The binder covers a patch of dynein light chain from Eutreptiella gymnastica made up of a loop, a short strand and one face of a helix. The helix is rich in glutamate, while the strand mixes branched hydrophobic side chains with lysine. The binder is a 125-residue nanobody, numbered sequentially along its chain and not by an antibody scheme. Every structure and outcome here is a computed prediction, with no binding measured.

Target sequence: MADEEELTEEQIARNKKKLLRPDRKIVVKICDMDEETKENAIEYAQQGLDDHKLYKDVAAHIKRCCDEKYGGTWHCIVGQHFGSNVTHDAYTMINFYLDKLAFLIFKSGPPEKEKEESS

Starting binder: QVQLVESGGGVVQPGRSLRLSCAASGSITRRFMSGWYRQAPGKQRELVASIRSSGRSINYADSVKGRFTISRDNSKNTMYLQMNSLKPEDTAVYYCYALGWPSRSGGEWEAKPYWGQGTQVTVSS

This is the structural model for those sequences.
């Protein structure tokens, strides 16, 4: 229940949240997003790292935020080492690092039904 | 040519309030992390408060929580630190900080830190 391992993980998460790291190194490798979308994508990744320990949960957070904000079908890959080659919608892709952790975020999929009944 | 300029520091009695301002000139983007650090004599620089560009992630040092409030006005490209119930322990040089992008598209680049020159806050009777 409240053993030392569970408390340690909660303390680690709280410390990361408390420090909200202006000192995480941010390096963009490639990006075709506009500036606002780029900044939001990186912020979602920062939030994911602040709140989650598992890479899959970080990726899920980022994908959900993108889907909610921009609609459509977004994808996110998080890891220390991976190669990638993806086809994506124009102006929806970013590949960047926070410290040594790599992120690939992009949109690819059918358009959402946000227009009038014209489909 | 981004420049951060702090203002609002001064000498006040314990229990009083001060509001620090940090104005950014040039092309620093309000879409990044911003914050306040302080350094008291003989101590290391410490984080006081930070806010990310979305306004959704705000953090305070335990020693100021409940007394200080960080905020931003993106239309004026200005960040504020409202300091209430000031104590002698709050005496320090306060620095504003921002993490921003160079204005570039494509290729590899790294976010760049910017620091103000600091403003002195002294709390004494």
């Amino acid at each position: 229940m409240a053993d030392e391992e569970e408390l340690t993980e909660e303390q680690i998460a709280r410390n990361k949240k408390k420090l909200l790291r202006p000192d995480r190194k941010i390096v963009v490798k490639i990006c075709d997003m506009d500036e606002e979308t780029k900044e939001n994508a990186i912020e979602y990744a920062q939030q994911g790292l602040d709140d989650h320990k598992l890479y899959k949960d970080v990726a899920a957070h980022i994908k959900r935020c993108c889907d909610e904000k921009y609609g459509g079908t977004w994808h996110c890959i998080v890891g220390q080492h991976f190669g990638s080659n993806v086809t994506h919608d124009a102006y929806t892709m970013i590949n960047f690092y926070l410290d040594k952790l790599a992120f690939l975020i992009f949109k690819s999929g059918p358009p959402e039904k946000e227009k009038e009944e014209s489909s | 040519q981004v420049q951060l300029v702090e203002s609002g520091g001064g000498v006040v009695q314990p229990g009083r309030s001060l509001r620090l301002s940090c104005a950014a000139s040039g092309s620093i983007t309000r879409r990044f992390m911003s914050g306040w650090y302080r350094q008291a004599p003989g101590k290391q620089r410490e984080l006081v408060a930070s806010i990310r560009s979305s306004g959704r992630s705000i953090n305070y040092a335990d020693s100021v929580k409940g007394r200080f409030t960080i905020s931003r006005d993106n239309s004026k490209n200005t960040m504020y630190l409202q300091m209430n119930s000031l104590k002698p322990e709050d005496t320090a040089v306060y620095y504003c900080y921002a993490l921003g992008w160079p204005s570039r598209s494509g290729g590899e680049w790294e976010a760049k830190p910017y620091w103000g020159q600091g403003t002195q806050v002294t709390v004494s009777s």

At the start, the binder's CDR3 runs along the target strand, with backbone hydrogen bonds to Ile26 and Val28. Binder Trp101 lies between that strand and the helix, and binder Met33, Tyr37 and Tyr97 gather around the target loop's Pro22.

## Trial 1: A111W

By the model's reckoning, the A111W variant is a weaker binder than the starting design. In CDR3, Ala111 rests against target Ile26 and hydrogen-bonds to it backbone to backbone. With tryptophan there, the binder cannot be placed reliably, perhaps because the large ring crowds the paired backbones.

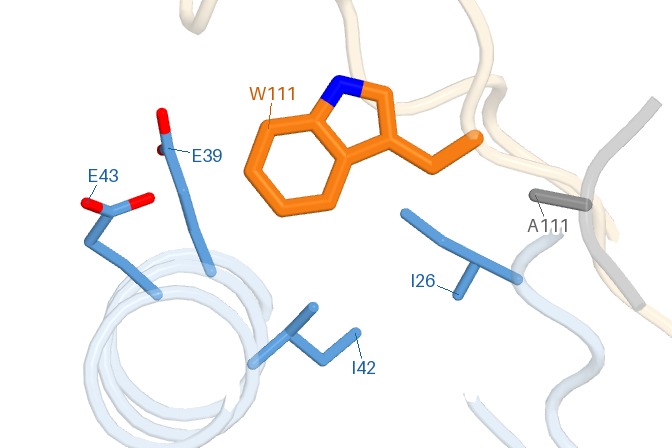
A111W near target Ile26, Glu39, Ile42 and Glu43, with the old side chain gray, the new one orange and target residues blue. Dashes in these pictures mark polar contacts in a single prediction; the text follows the consensus of the predictions, so the two can differ.

## Trial 2: E110M

E110M leaves the predicted hold on the target looser than the starting design's. Glu110 in CDR3 lies across target Lys25 and Val27. Methionine offers a similar reach but no charge, and its complex is uncertain. An acid probably suits the neighbouring lysine better.

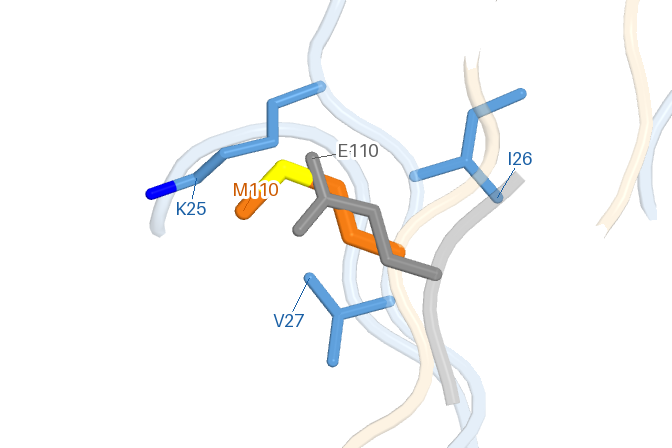
E110M beside target Lys25, Ile26 and Val27.

## Trial 3: R31K

What R31K does to predicted binding, relative to the starting design, is reduce it. Arg31 in CDR1 only grazes target Glu39, and lysine keeps the positive charge, yet no dependable binding mode emerges. So faint a contact does not explain the loss.

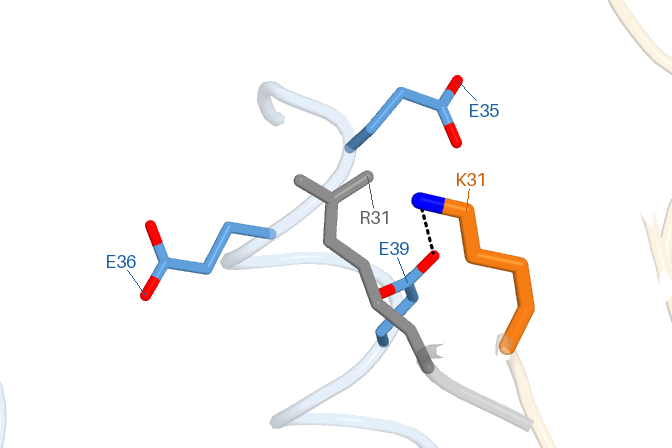
R31K near target Glu35, Glu36 and Glu39.

## Trial 4: W109E

Against the starting design, W109E wins on predicted affinity. Trp109 in CDR3 holds target Val28 through a backbone hydrogen bond. Glutamate keeps that bond and adds a salt bridge to Lys38 on the target helix, so the gain plausibly comes from tying the loop to helix and strand at once. W109E is carried forward in the best design so far.

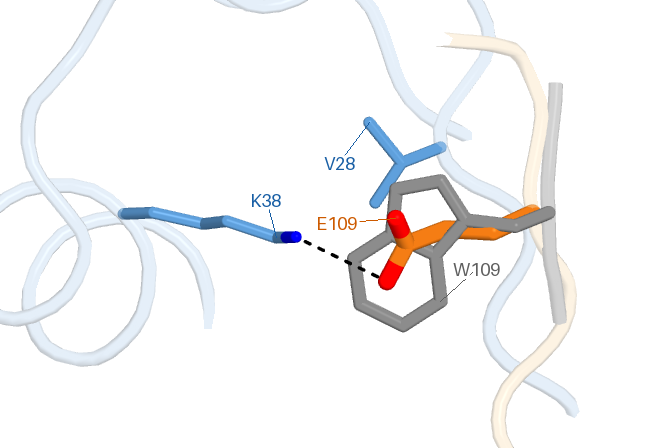
W109E with target Val28 and Lys38.

## Trial 5: N59D/Y97A/S105G/G107R

The model rates N59D/Y97A/S105G/G107R a far weaker binder than the best design so far. Beforehand, Asn59 in CDR2 touches target Leu19. In CDR3, Tyr97 leans on target Pro22, Gly107 brushes target Val28 and Lys29, and Ser105 has no consistent partner. The variant has no trustworthy placement. Arginine near Lys29 could be repelled, but no single edit can be blamed, and all four are dropped.

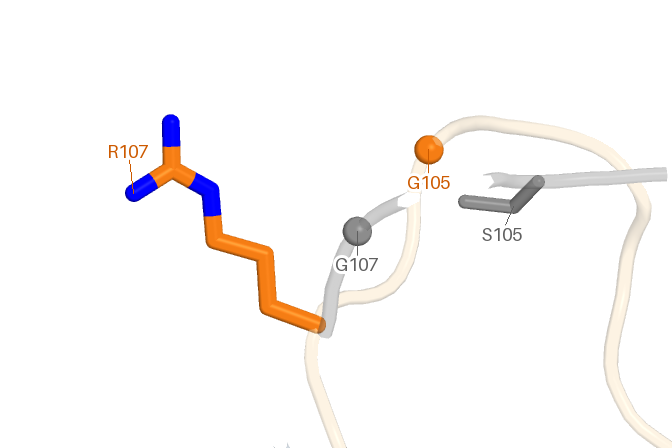
G107R and S105G, with the variant laid onto the earlier design's pose and no target residue close enough to draw.

## Trial 6: Y97D

Y97D leaves the modelled hold about where the best design so far has it. Aspartate gives up the tyrosine's contact with target Pro22 and finds no lasting replacement. The binder shifts, and its Arg56 forms a salt bridge with target Asp51, which may offset the loss. Tyr97 stays.

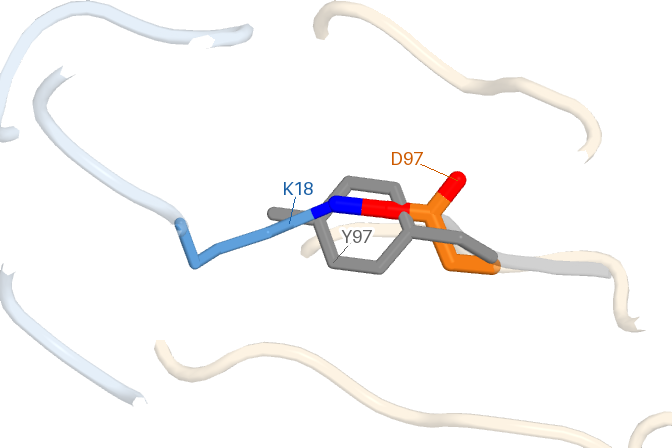
Y97D near target Lys18, with the old binder laid onto the new pose.

## Trial 7: L99Y

L99Y does essentially nothing to predicted binding, relative to the best design so far. Leu99 in CDR3 touches target Ile26. Tyrosine keeps that contact, reaches target Asp23 and hydrogen-bonds to the backbone of Arg24 and Ile26. Meanwhile binder Phe32 loses target Glu39, and binder Ala111 no longer rests against Ile26. Gains and losses seem to cancel, and Leu99 stays.

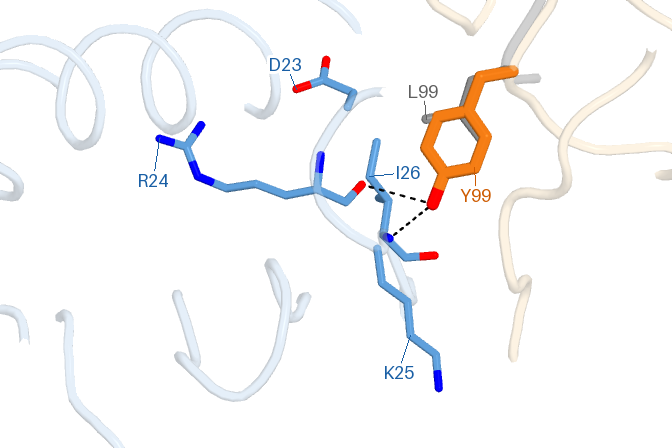
L99Y with target Asp23, Arg24, Lys25 and Ile26.

## Trial 8: S53L/G55T

Against the best design so far, S53L/G55T comes out ahead on computed affinity. Both edits are in CDR2. Leu53 loses the serine's faint contact with target Glu39, while Thr55 just reaches target Asn40, where glycine had no regular partner. Between them, binder Ser54 now settles against Glu39, although binder Arg30 approaches the like-charged target Lys38. The loop may sit better on the helix, but the contacts explain little. Both edits are kept.

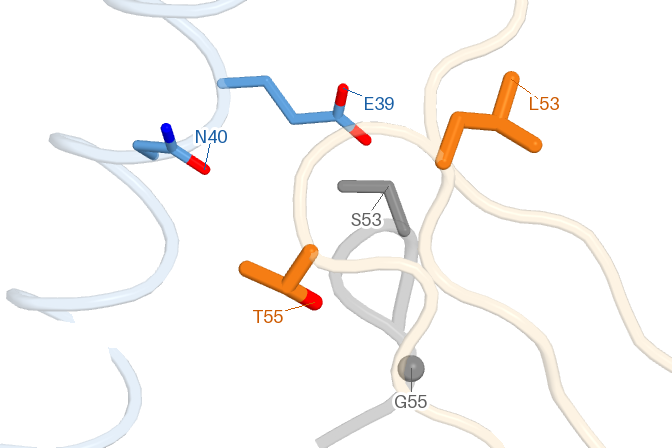
S53L/G55T beside target Glu39 and Asn40.

## Trial 9: Y97Q/G107E/E108V/E110L

By the model's reckoning, Y97Q/G107E/E108V/E110L binds far more weakly than the best design so far. These CDR3 edits replace the ring on target Pro22, the glycine skimming Val28 and Lys29, the glutamate bridging to Lys29, and the glutamate over Lys25 and Val27. The resulting complex is unresolved. Stripping two acids from a lysine-bearing strand is a likely cause, in line with E110M, though not isolated here. None is kept.

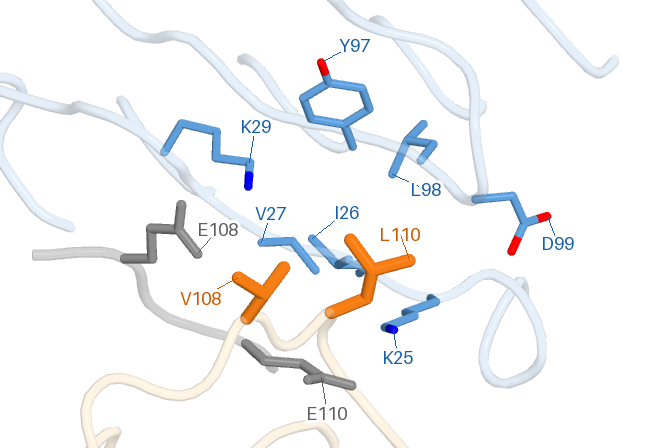
E108V and E110L near target Lys25, Ile26, Val27 and Lys29, with the variant laid onto the earlier design's pose.

## Trial 10: F32Y/S54A/R104P/E109W

F32Y/S54A/R104P/E109W leaves the predicted grip much looser than that of the best design so far. In CDR1, Tyr32 keeps the phenylalanine's contacts with target Ile26 and Glu39, adding Ile42 and a hydrogen bond to Glu43. Ala54 stays against Glu39 and gains a backbone hydrogen bond to it. Position 104 in CDR3 has no stable contact either way. Trp109 keeps the backbone bond to target Val28 and leans on it, but forfeits the Lys38 salt bridge. Undoing W109E probably contributes, although the contacts hardly account for so large a drop. The set is discarded.

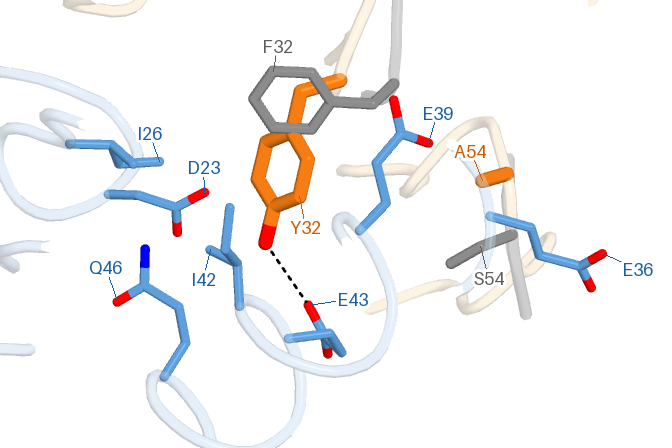
F32Y and S54A with target residues including Ile26, Glu36, Glu39, Ile42 and Glu43.

## Trial 11: S50T/S54G/Y97W/A111E

S50T/S54G/Y97W/A111E sharply reduces modelled binding relative to the best design so far. Ser50 in CDR2 has no persistent contact, but Ser54, Tyr97 and Ala111 meet target Glu39, Pro22 and Ile26 respectively. The variant cannot be positioned with any certainty. A longer, charged side chain against hydrophobic Ile26 is one suspect among the four edits, all of which are dropped.

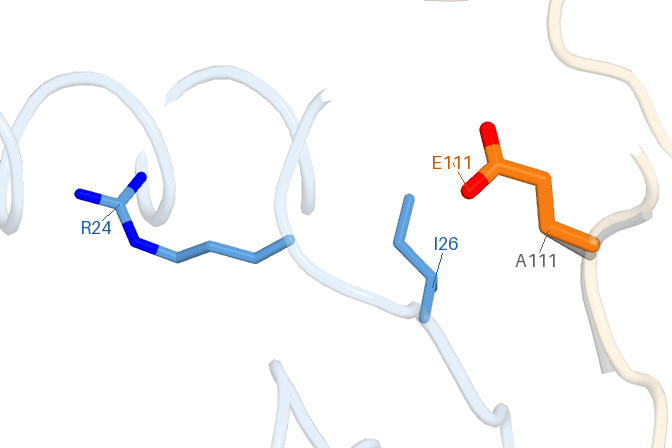
A111E near target Arg24 and Ile26.

## Trial 12: A111V

Against the best design so far, A111V loses heavily on predicted affinity. Valine adds just two methyl groups to the alanine paired with target Ile26, yet the model finds no convincing complex. Branching so near the backbone may be hard to accommodate. Ala111 stays.

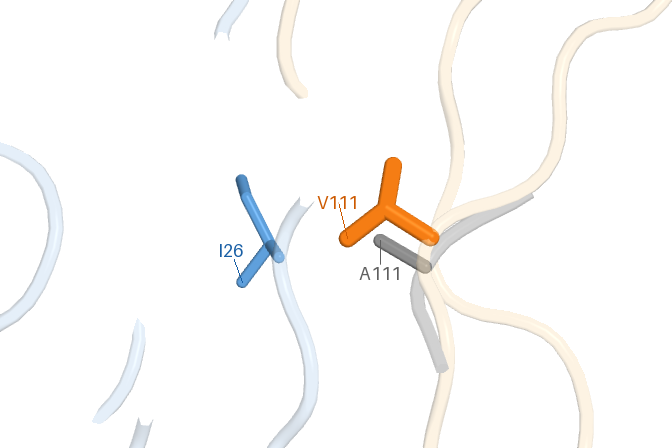
A111V beside target Ile26.

## Trial 13: F32Y

The model makes F32Y about as good a binder as the best design so far. Phe32 touches target Ile26 and Glu39, whereas tyrosine keeps only Glu39, without the Glu43 hydrogen bond seen in trial 10. The hydroxyl appears tolerated and is unlikely to explain that earlier drop by itself. Phe32 stays.

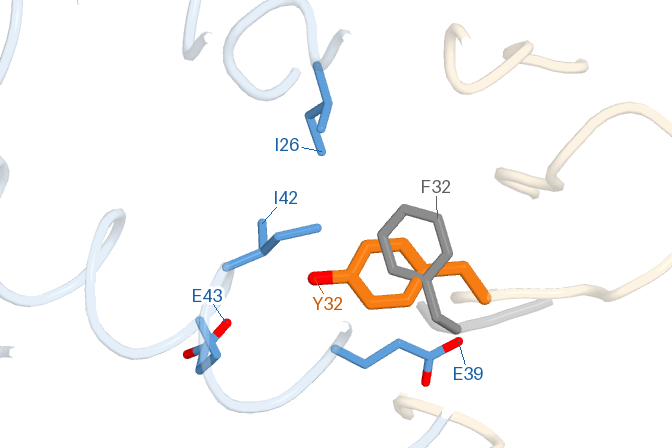
F32Y with target Ile26, Glu39, Ile42 and Glu43.

## Trial 14: A111L

A111L leaves the computed hold looser than in the best design so far. Leucine preserves both the backbone bond and the side-chain contact with target Ile26, but the binder moves. Its Arg52 gains target Glu39 and a hydrogen bond to Asn40, and its Leu99 reaches Pro22, while its Phe32 loses Ile26 and its Ser54 loses Glu39. The extra bulk seems to fit only by reseating the binder. Ala111 stays.

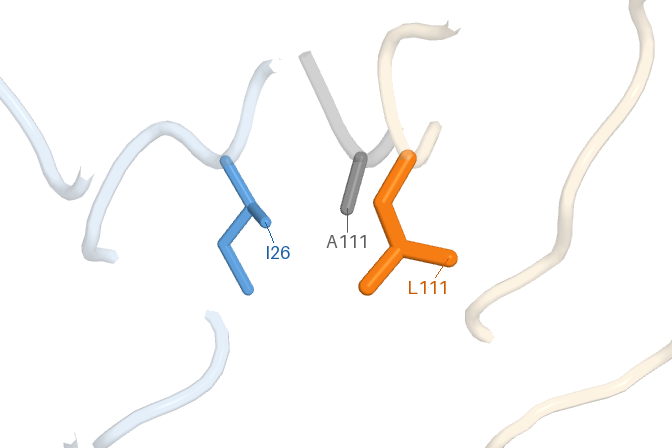
A111L against target Ile26.

## Trial 15: R31L/L53G/S54A/P113N

What R31L/L53G/S54A/P113N does to predicted binding, relative to the best design so far, is improve it. Leu31 and, in CDR3, Asn113 make marginal new contacts with target Glu39 and Pro22 respectively. CDR2 changes more. Gly53 bonds through its backbone to Glu39, where leucine had no steady partner. Ala54 does likewise and extends the serine's contact with Glu39 to target Glu35 and Glu36. Binder Thr55 now meets Glu36 and hydrogen-bonds to Glu39 through both backbone and side chain.

Smaller side chains probably let the loop close around Glu39, whose carboxylate suits backbone NH donors. No edit is isolated, and all four are carried forward.

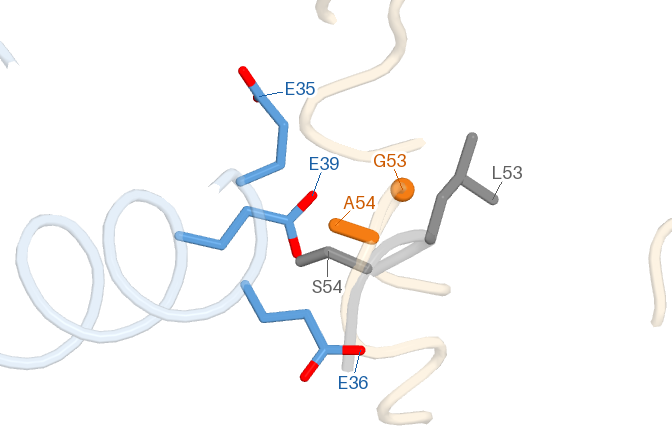
S54A and L53G with target Glu35, Glu36 and Glu39, with the old binder laid onto the new pose.

## Trial 16: A111V

Against the updated best design so far, A111V falls far behind on predicted affinity. Here alanine contributes only its backbone bond to target Ile26. Valine keeps that bond and adds side-chain contact, but binder Trp101 loses Ile26. Valine may be displacing a more useful partner. The penalty does not simply follow size, since tryptophan and leucine cost less in their trials. Ala111 stays.

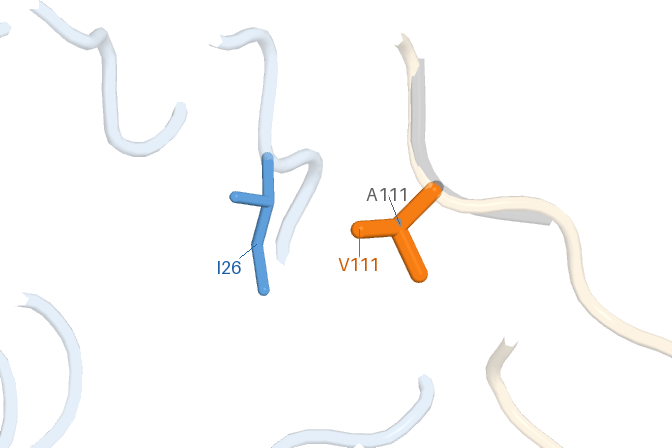
A111V next to target Ile26.

## The final design

The best design overall comes from trial 15 and carries R31L/S53G/S54A/G55T/W109E/P113N relative to the start. It is predicted to bind far better than the starting design, with moderate confidence in the modelled interface.

Final binder: QVQLVESGGGVVQPGRSLRLSCAASGSITRLFMSGWYRQAPGKQRELVASIRGATRSINYADSVKGRFTISRDNSKNTMYLQMNSLKPEDTAVYYCYALGWPSRSGGEEEAKNYWGQGTQVTVSS

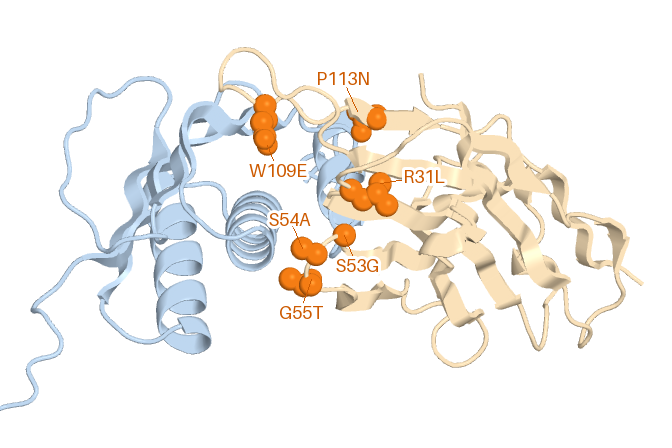
The final complex, with the target pale blue, the binder pale orange and side chains that differ from the start as orange spheres.

## What this target wants

Along the target strand, the predictions favor backbone pairing from binder positions 109 and 111 to Val28 and Ile26. They also favor an acidic run in which binder Glu108, Glu109 and Glu110 bridge to target Lys29, Lys38 and Lys25 respectively. Position 111 does best as alanine, leaving room for binder Trp101 against target Ile26, Val28, Lys38 and Ile42.

On the helix, they favor a compact CDR2, with Gly53, Ala54 and Thr55 hydrogen-bonding to target Glu39. Binder Arg30 and Arg52 pair with target Glu35 and Glu43, and either phenylalanine or tyrosine serves at binder position 32. Binder Tyr37, Tyr97 and Trp115 surround target Pro22, although Tyr97 appears replaceable by aspartate.

The predictions argue against enlarging position 111, against swapping the CDR3 glutamates for hydrophobic residues, and against adding contacts that cost a neighbour its own.